How does a binder grip a surface where bulky aromatic and aliphatic side chains lie among charged and polar groups? This site on a SnoaL-like polyketide cyclase from Actinomycetota, formed mostly by helices and loops, poses that problem to a nanobody. All structures here are generated by a model, and the effects on binding are predicted from those interfaces, not measured.

Target sequence: MHTNQELKKIAQDFFDQIWNQGDESAIDRFIAEDAAGNDPQFGIGRESFREQWKGWRIAFPDVNFAVQELIADSETSTVVTRWILTGTHSGEFWGAAATGNKIQVDGVSIDRIHNGMVVSGFDAWDSVVLRRQIGLLPAV

Starting nanobody: EVQLVESGGGLVQPGRSLTLSCAASGFIFSSIDMGWYRQAPGKQRELVAAIVGGEPYYADSVKGRFTISRDNAKNSIYLQMNSLRPEDTALYYCAATMQFSVKAYWGQGTQVTVSS

Structure prediction before any mutation:
């Protein structure tokens, strides 16, 4: 069982180590092996997350999640993280060749934590924004 | 395995119409976004039309002439191309993504040639 403060720290460390620092070994520490995928972007389990993470890292080697808010609920072992995703489109993503464009996408993650690990997660963000930034939809 | 099969291309005269079809298989039904892209020789591939989050989007060059539609029961999209111009000549590709996945799937393309 985790306190609110512990949940917030786990979520912050998750974004910092896995994404901001690009530490692949952190995936083994923060993502449960059989994590349930209620978000199809990550599939089912740790290894599916790793595959998607690698794709993001190739396309955006400087990917960064700037955590804006953390809201934790210890009764449900849940953390809501509001973040701003930034990076430079430096590799193929969704079939779009690298553009060199900067990206900036607001989003929210809802993660359930058990024994220090994410056991399920849900991300909400507007893919139209990213598609426009990497040239897959017309600019505004 | 995911497969996309385009059909409906051909040779047509300027001002005529064509309908392109693309059938997707191997996807979870409700979780894909689909669209049409085209590539003329010596040019980069460009958006024609897409349905993203259930909403249609069009390149400026085709607005008012082309209509994208989707049949979710068949996991298929269609491109109705009216008032075709020689500048529309290209290899037309169907593409699909799962909204939250990094992968994109592309068909082999169907040729549309608009000439007298």
């Amino acid at each position: 069982m985790h306190t609110n403060q512990e949940l917030k720290k786990i979520a912050q460390d998750f974004f910092d180590q896995i994404w901001n620092q690009g530490d692949e070994s952190a995936i083994d520490r923060f993502i449960a092996e059989d994590a349930a995928g209620n978000d199809p972007q990550f599939g089912i389990g740790r290894e599916s997350f790793r595959e998607q993470w690698k794709g993001w890292r190739i396309a955006f080697p400087d990917v960064n999640f700037a955590v804006q808010e953390l809201i934790a609920d210890s009764e449900t072992s849940t953390v809501v993280t509001r973040w701003i995703l930034t990076g430079t489109h430096s590799g193929e993503f969704w079939g779009a060749a690298a553009t060199g464009n900067k990206i900036q996408v607001d989003g929210v993650s809802i993660d359930r934590i058990h024994n220090g690990m994410v056991v399920s997660g849900f991300d909400a963000w507007d893919s139209v924004v990213l598609r426009r930034q990497i040239g897959l939809l017309p600019a505004v | 395995e995911v497969q996309l099969v385009e059909s409906g291309g051909g040779l047509v005269q300027p001002g005529r119409s064509l309908t392109l079809s693309c059938a997707a298989s191997g996807f979870i039904f409700s979780s894909i976004d689909m669209g049409w892209y085209r590539q003329a020789p010596g040019k980069q591939r460009e958006l024609v039309a897409a349905i993203v989050g259930g909403e249609p989007y069009y390149a400026d060059s085709v607005k008012g002439r082309f209509t994208i539609s989707r049949d979710n029961a068949k996991n298929s999209i269609y491109l109705q191309m009216n008032s075709l111009r020689p500048e529309d000549t290209a290899l037309y590709y169907c593409a699909a993504t799962m909204q939250f996945s990094v992968k994109a799937y592309w068909g082999q393309g169907t040729q549309v040639t608009v000439s007298s």

Numbering is sequential along each chain. In the starting design, CDR3 lies against target Trp94 and Trp125, while CDR2 meets the helix bearing target Val128 and Arg131. Binder Asp33 forms a salt bridge with that arginine.

If the binder is given K103L, it is predicted to bind the target far worse. Lys103 in CDR3 only grazes target Trp94, and the mutant cannot be placed reliably. So faint a contact does not explain the loss, though the lysine's charge may matter.

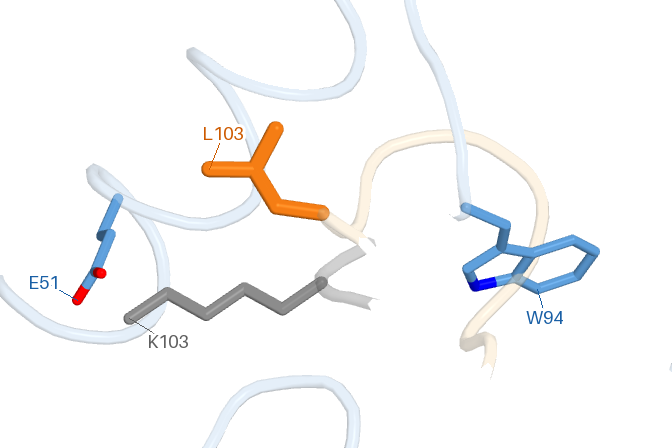
K103L laid onto the earlier pose, with the old side chain gray, the new one orange, and target Glu51 and Trp94 blue. These views use one predicted model apiece and draw its polar contacts as dashes; the text follows the consensus of the predictions, so the two can differ.

Y57L/F100V appears to impair predicted binding. Binder Tyr57 in CDR2 rests on target Val128 and Leu137, and binder Phe100 in CDR3 on target Trp125. The mutant has no dependable pose. Smaller aliphatic groups may cover these surfaces less well than rings, but the two effects cannot be separated.

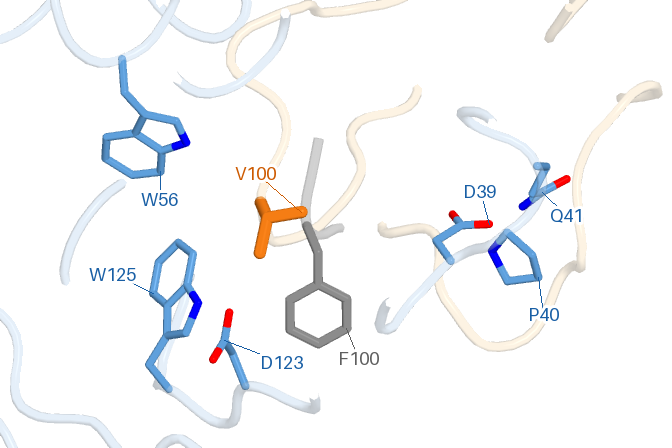
F100V among target residues including Asp39, Trp56, Asp123 and Trp125.

For predicted binding, K103P is severely detrimental. The lysine's light touch on target Trp94 again gives way to an uncertain placement. Proline could distort CDR3, but since leucine also fares badly, loss of the lysine is the simpler inference.

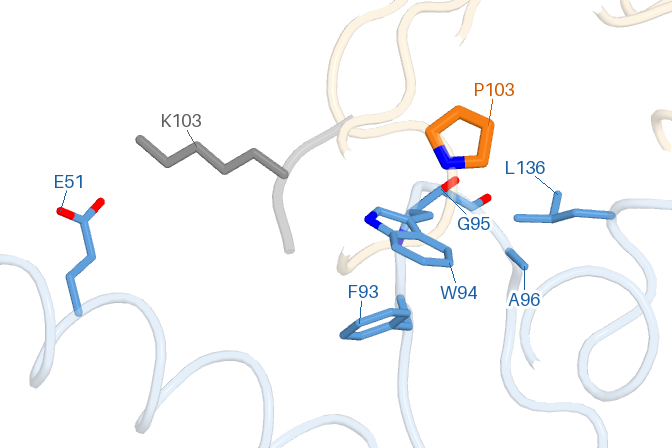
K103P laid onto the earlier pose, near target Glu51, Phe93 and Trp94.

For Y57I/A104P, the computed result is a large loss of binding relative to the running best. The pair removes the ring over target Val128 and Leu137 and replaces binder Ala104, which sits against target Trp94. No trustworthy pose emerges, and either mutation could be responsible.

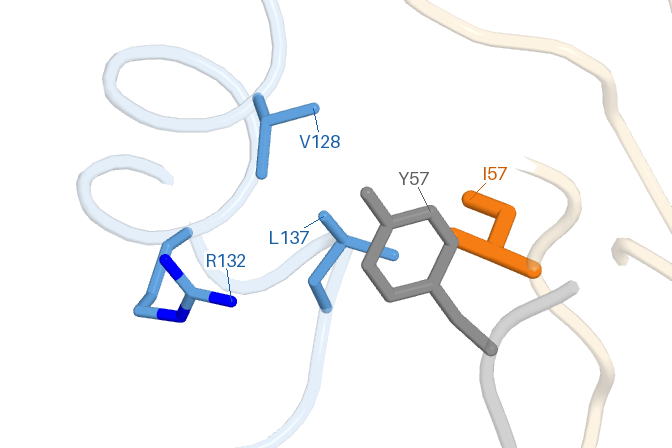
Y57I beside target Val128, Arg132 and Leu137.

Given Y57F, the binder is expected to bind about as well as before. Phenylalanine covers target Val128 and Leu137 as tyrosine does, suggesting that the hydroxyl adds little on this nonpolar patch. The starting design remains the running best.

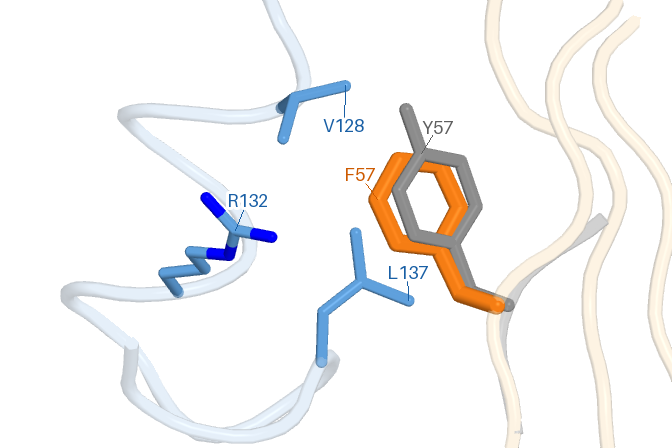
Y57F beside target Val128, Arg132 and Leu137.

T97N appears to weaken modelled binding. Thr97 in CDR3 both leans on target Trp94 and hydrogen-bonds to target Arg131, a double role suited to its methyl and hydroxyl groups. Asparagine is longer and more polar and may not manage both, although its placement is unresolved.

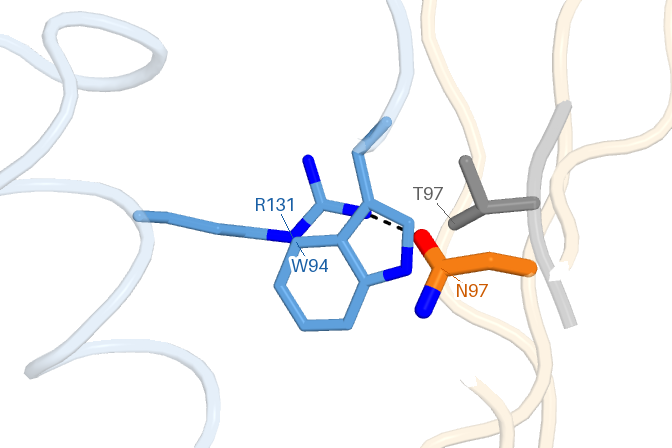
T97N with target Trp94 and Arg131.

For predicted binding, V52I/G53N is beneficial, and this mutant becomes the running best. In CDR2, Ile52 keeps valine's contacts with target Val128 and Arg131, while Asn53 brushes target Ser127 where glycine has no steady partner. Fuller nonpolar packing or the added polar side chain could help, but neither mutation is tested alone.

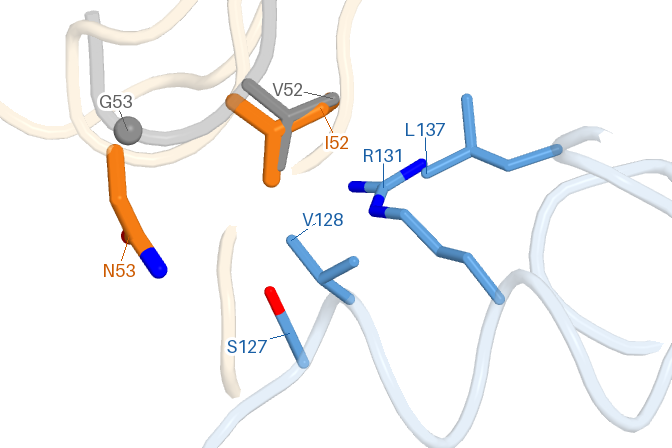
V52I/G53N with target Ser127, Val128, Arg131 and Leu137.

When binding is computed for F100L/V102L, the result is a large loss relative to the running best. In that design, binder Phe100 lies against target Asn38, Asp39, Phe42 and Asp123. Binder Val102 nestles against target Gly55, Trp56 and Phe93, its backbone hydrogen-bonded to target Gln52 and Trp94. The mutant finds no reliable pose; a longer side chain at 102 might disturb those bonds, and losing the ring at 100 might also cost.

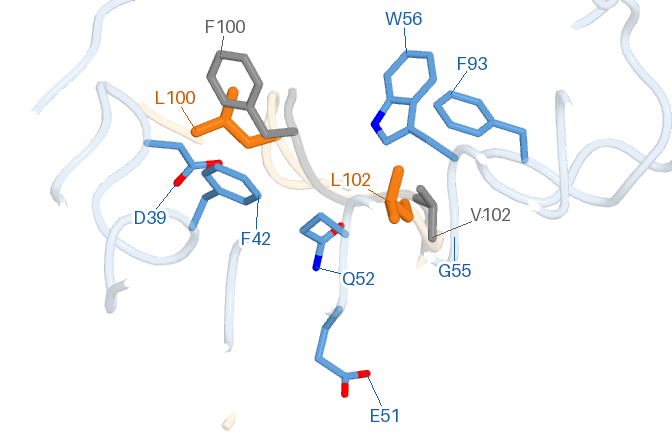
F100L/V102L laid onto the earlier pose, near target Asp39, Phe42, Gln52, Trp56 and Phe93.

With I52P, the binder is predicted to bind worse. Proline retains the contact with target Val128 but loses isoleucine's contact with target Arg131. Binder Asp33 gains packing against that arginine, apparently without compensating. The compact proline ring probably lacks the reach to span both target residues.

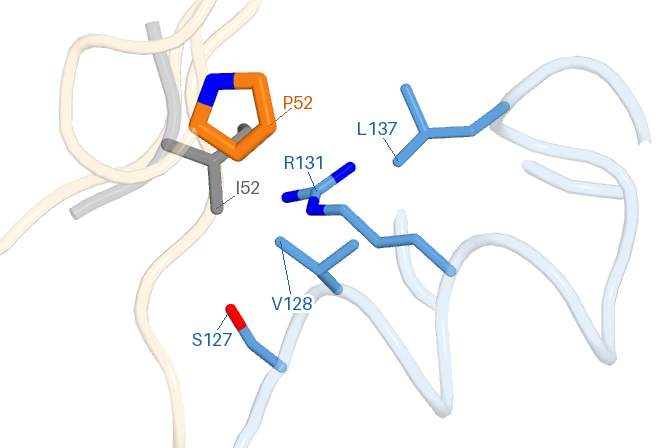
I52P with target Ser127, Val128, Arg131 and Leu137.

Q99G appears to impair predicted binding. Gln99 in CDR3 lies against target Trp125, whereas glycine only skims Trp125 and Trp94. Removing the side chain plausibly uncovers part of the indole and may also loosen the loop.

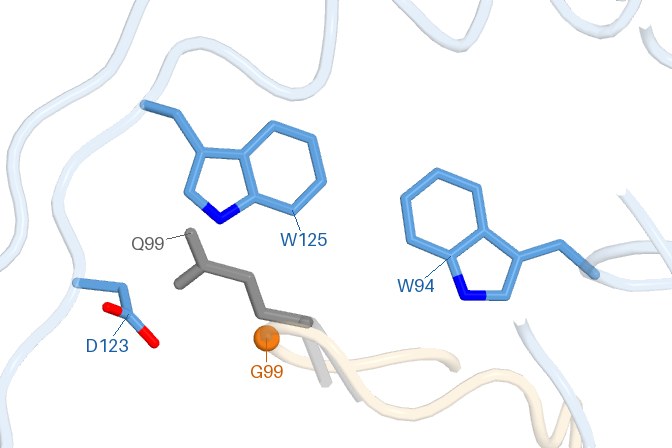
Q99G with target Trp94, Asp123 and Trp125.

For modelled binding, N53T/V102L is strongly detrimental. It alters both the light contact of binder Asn53 with target Ser127 and the seat of binder Val102 against target Gly55, Trp56 and Phe93, leaving the pose in doubt. V102L is now common to two large losses, which makes it the likelier cause without isolating it.

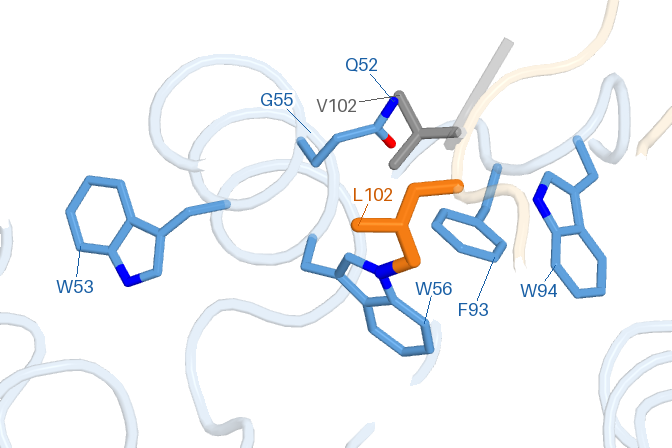
V102L among target residues including Gln52, Gly55, Trp56 and Phe93.

Binding computed for Y57T falls far below that of the running best. The ring over target Val128 and Leu137 is gone, and no convincing pose remains. Since phenylalanine is tolerated, while the mutants carrying leucine or isoleucine here also lose, this patch seems to need a broad aromatic face.

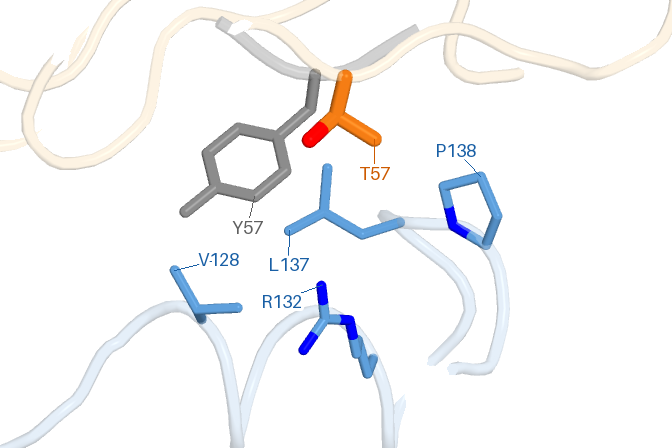
Y57T beside target Val128, Arg132, Leu137 and Pro138.

If the binder is given S101R, it is predicted to bind better, and the mutation is carried forward. Ser101 in CDR3 offers only a backbone hydrogen bond to target Trp94. Arginine keeps that bond, lies along target Phe42 and Gln52, and hydrogen-bonds to the Phe42 backbone. Its long stem and polar tip probably reach surface that serine cannot.

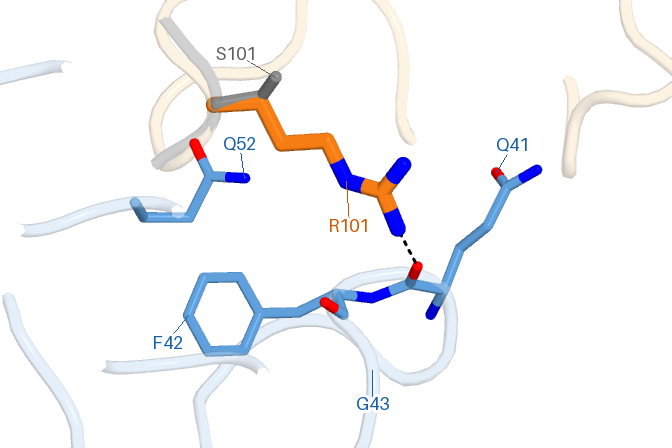
S101R with target Gln41, Phe42, Gly43 and Gln52.

K103L, now made alongside binder Arg101, again appears to impair predicted binding severely. Lys103 still makes only glancing contact with target Trp94, and the mutant again lacks a credible placement. The extra positive charge nearby does not rescue it, and the contacts leave the cause open.

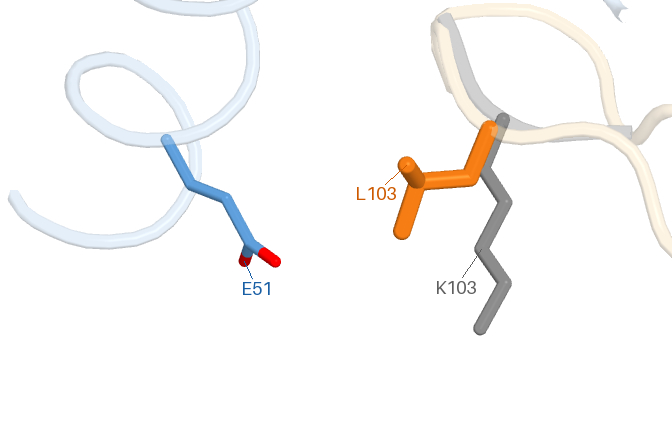
K103L near target Glu51.

For predicted binding, M98H is beneficial, and it joins the running best. Met98 in CDR3 contributes a backbone hydrogen bond to target Trp94. Histidine preserves it, settles against target Asp39 and Phe42, and hydrogen-bonds to Asp39; binder Gln99 also gains contact with target Ser127. A polar ring plausibly suits a spot where a carboxylate adjoins a phenyl group.

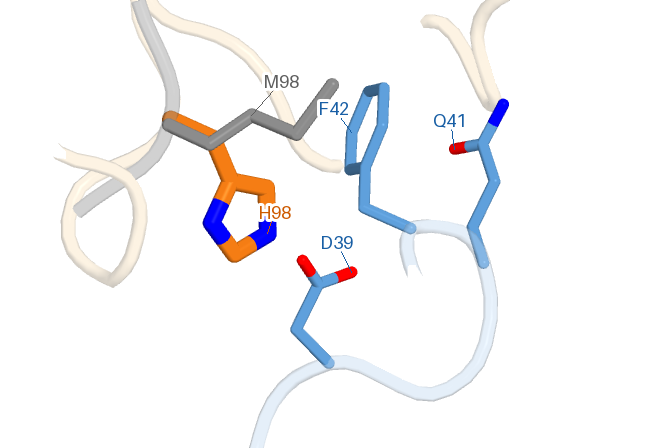
M98H with target Asp39, Gln41 and Phe42.

The best design overall is V52I/G53N/M98H/S101R, predicted to bind far better than the start, with a confidently modelled interface.

Final sequence: EVQLVESGGGLVQPGRSLTLSCAASGFIFSSIDMGWYRQAPGKQRELVAAIINGEPYYADSVKGRFTISRDNAKNSIYLQMNSLRPEDTALYYCAATHQFRVKAYWGQGTQVTVSS

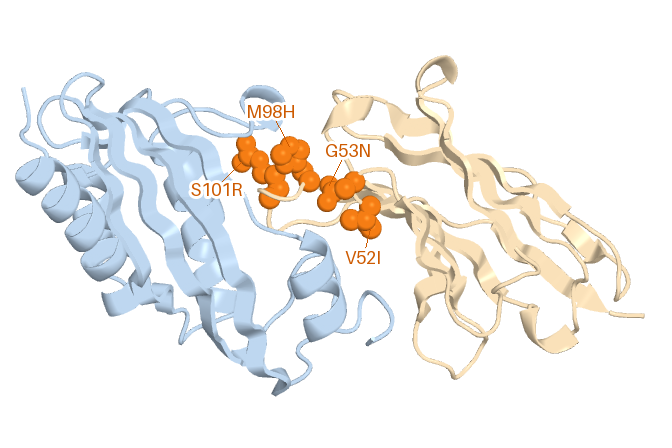
The whole final complex, with the target pale blue, the binder pale orange and the side chains that differ from the start as orange spheres.

The predictions favor a CDR3 that holds target Trp94 through backbone hydrogen bonds from binder positions 98, 101 and 102, with Thr97 and Ala104 packed alongside. Side chains that combine packing with hydrogen bonding do well here: binder Thr97 toward target Trp94 and Arg131, Gln99 toward target Trp125, and His98 and Arg101 toward target Asp39 and Phe42. In the final model, Arg101 also forms a salt bridge with Asp39, binder Phe100 covers target Asn38, Asp123 and Trp125, and CDR1 meets target Gln41 and Phe42.

Around target Val128, the predictions favor an aromatic ring at binder position 57 and a branched aliphatic residue at 52, best as Ile52 paired with Asn53, while binder Asp33 keeps its salt bridge to target Arg131. They argue against nonaromatic residues at binder position 57, proline at 52, asparagine at 97, glycine at 99, and replacing Lys103, however slight its contact looks. Leucine at 102, proline at 104 and aliphatic residues at 100 are also suspect, though that evidence comes only from double mutants.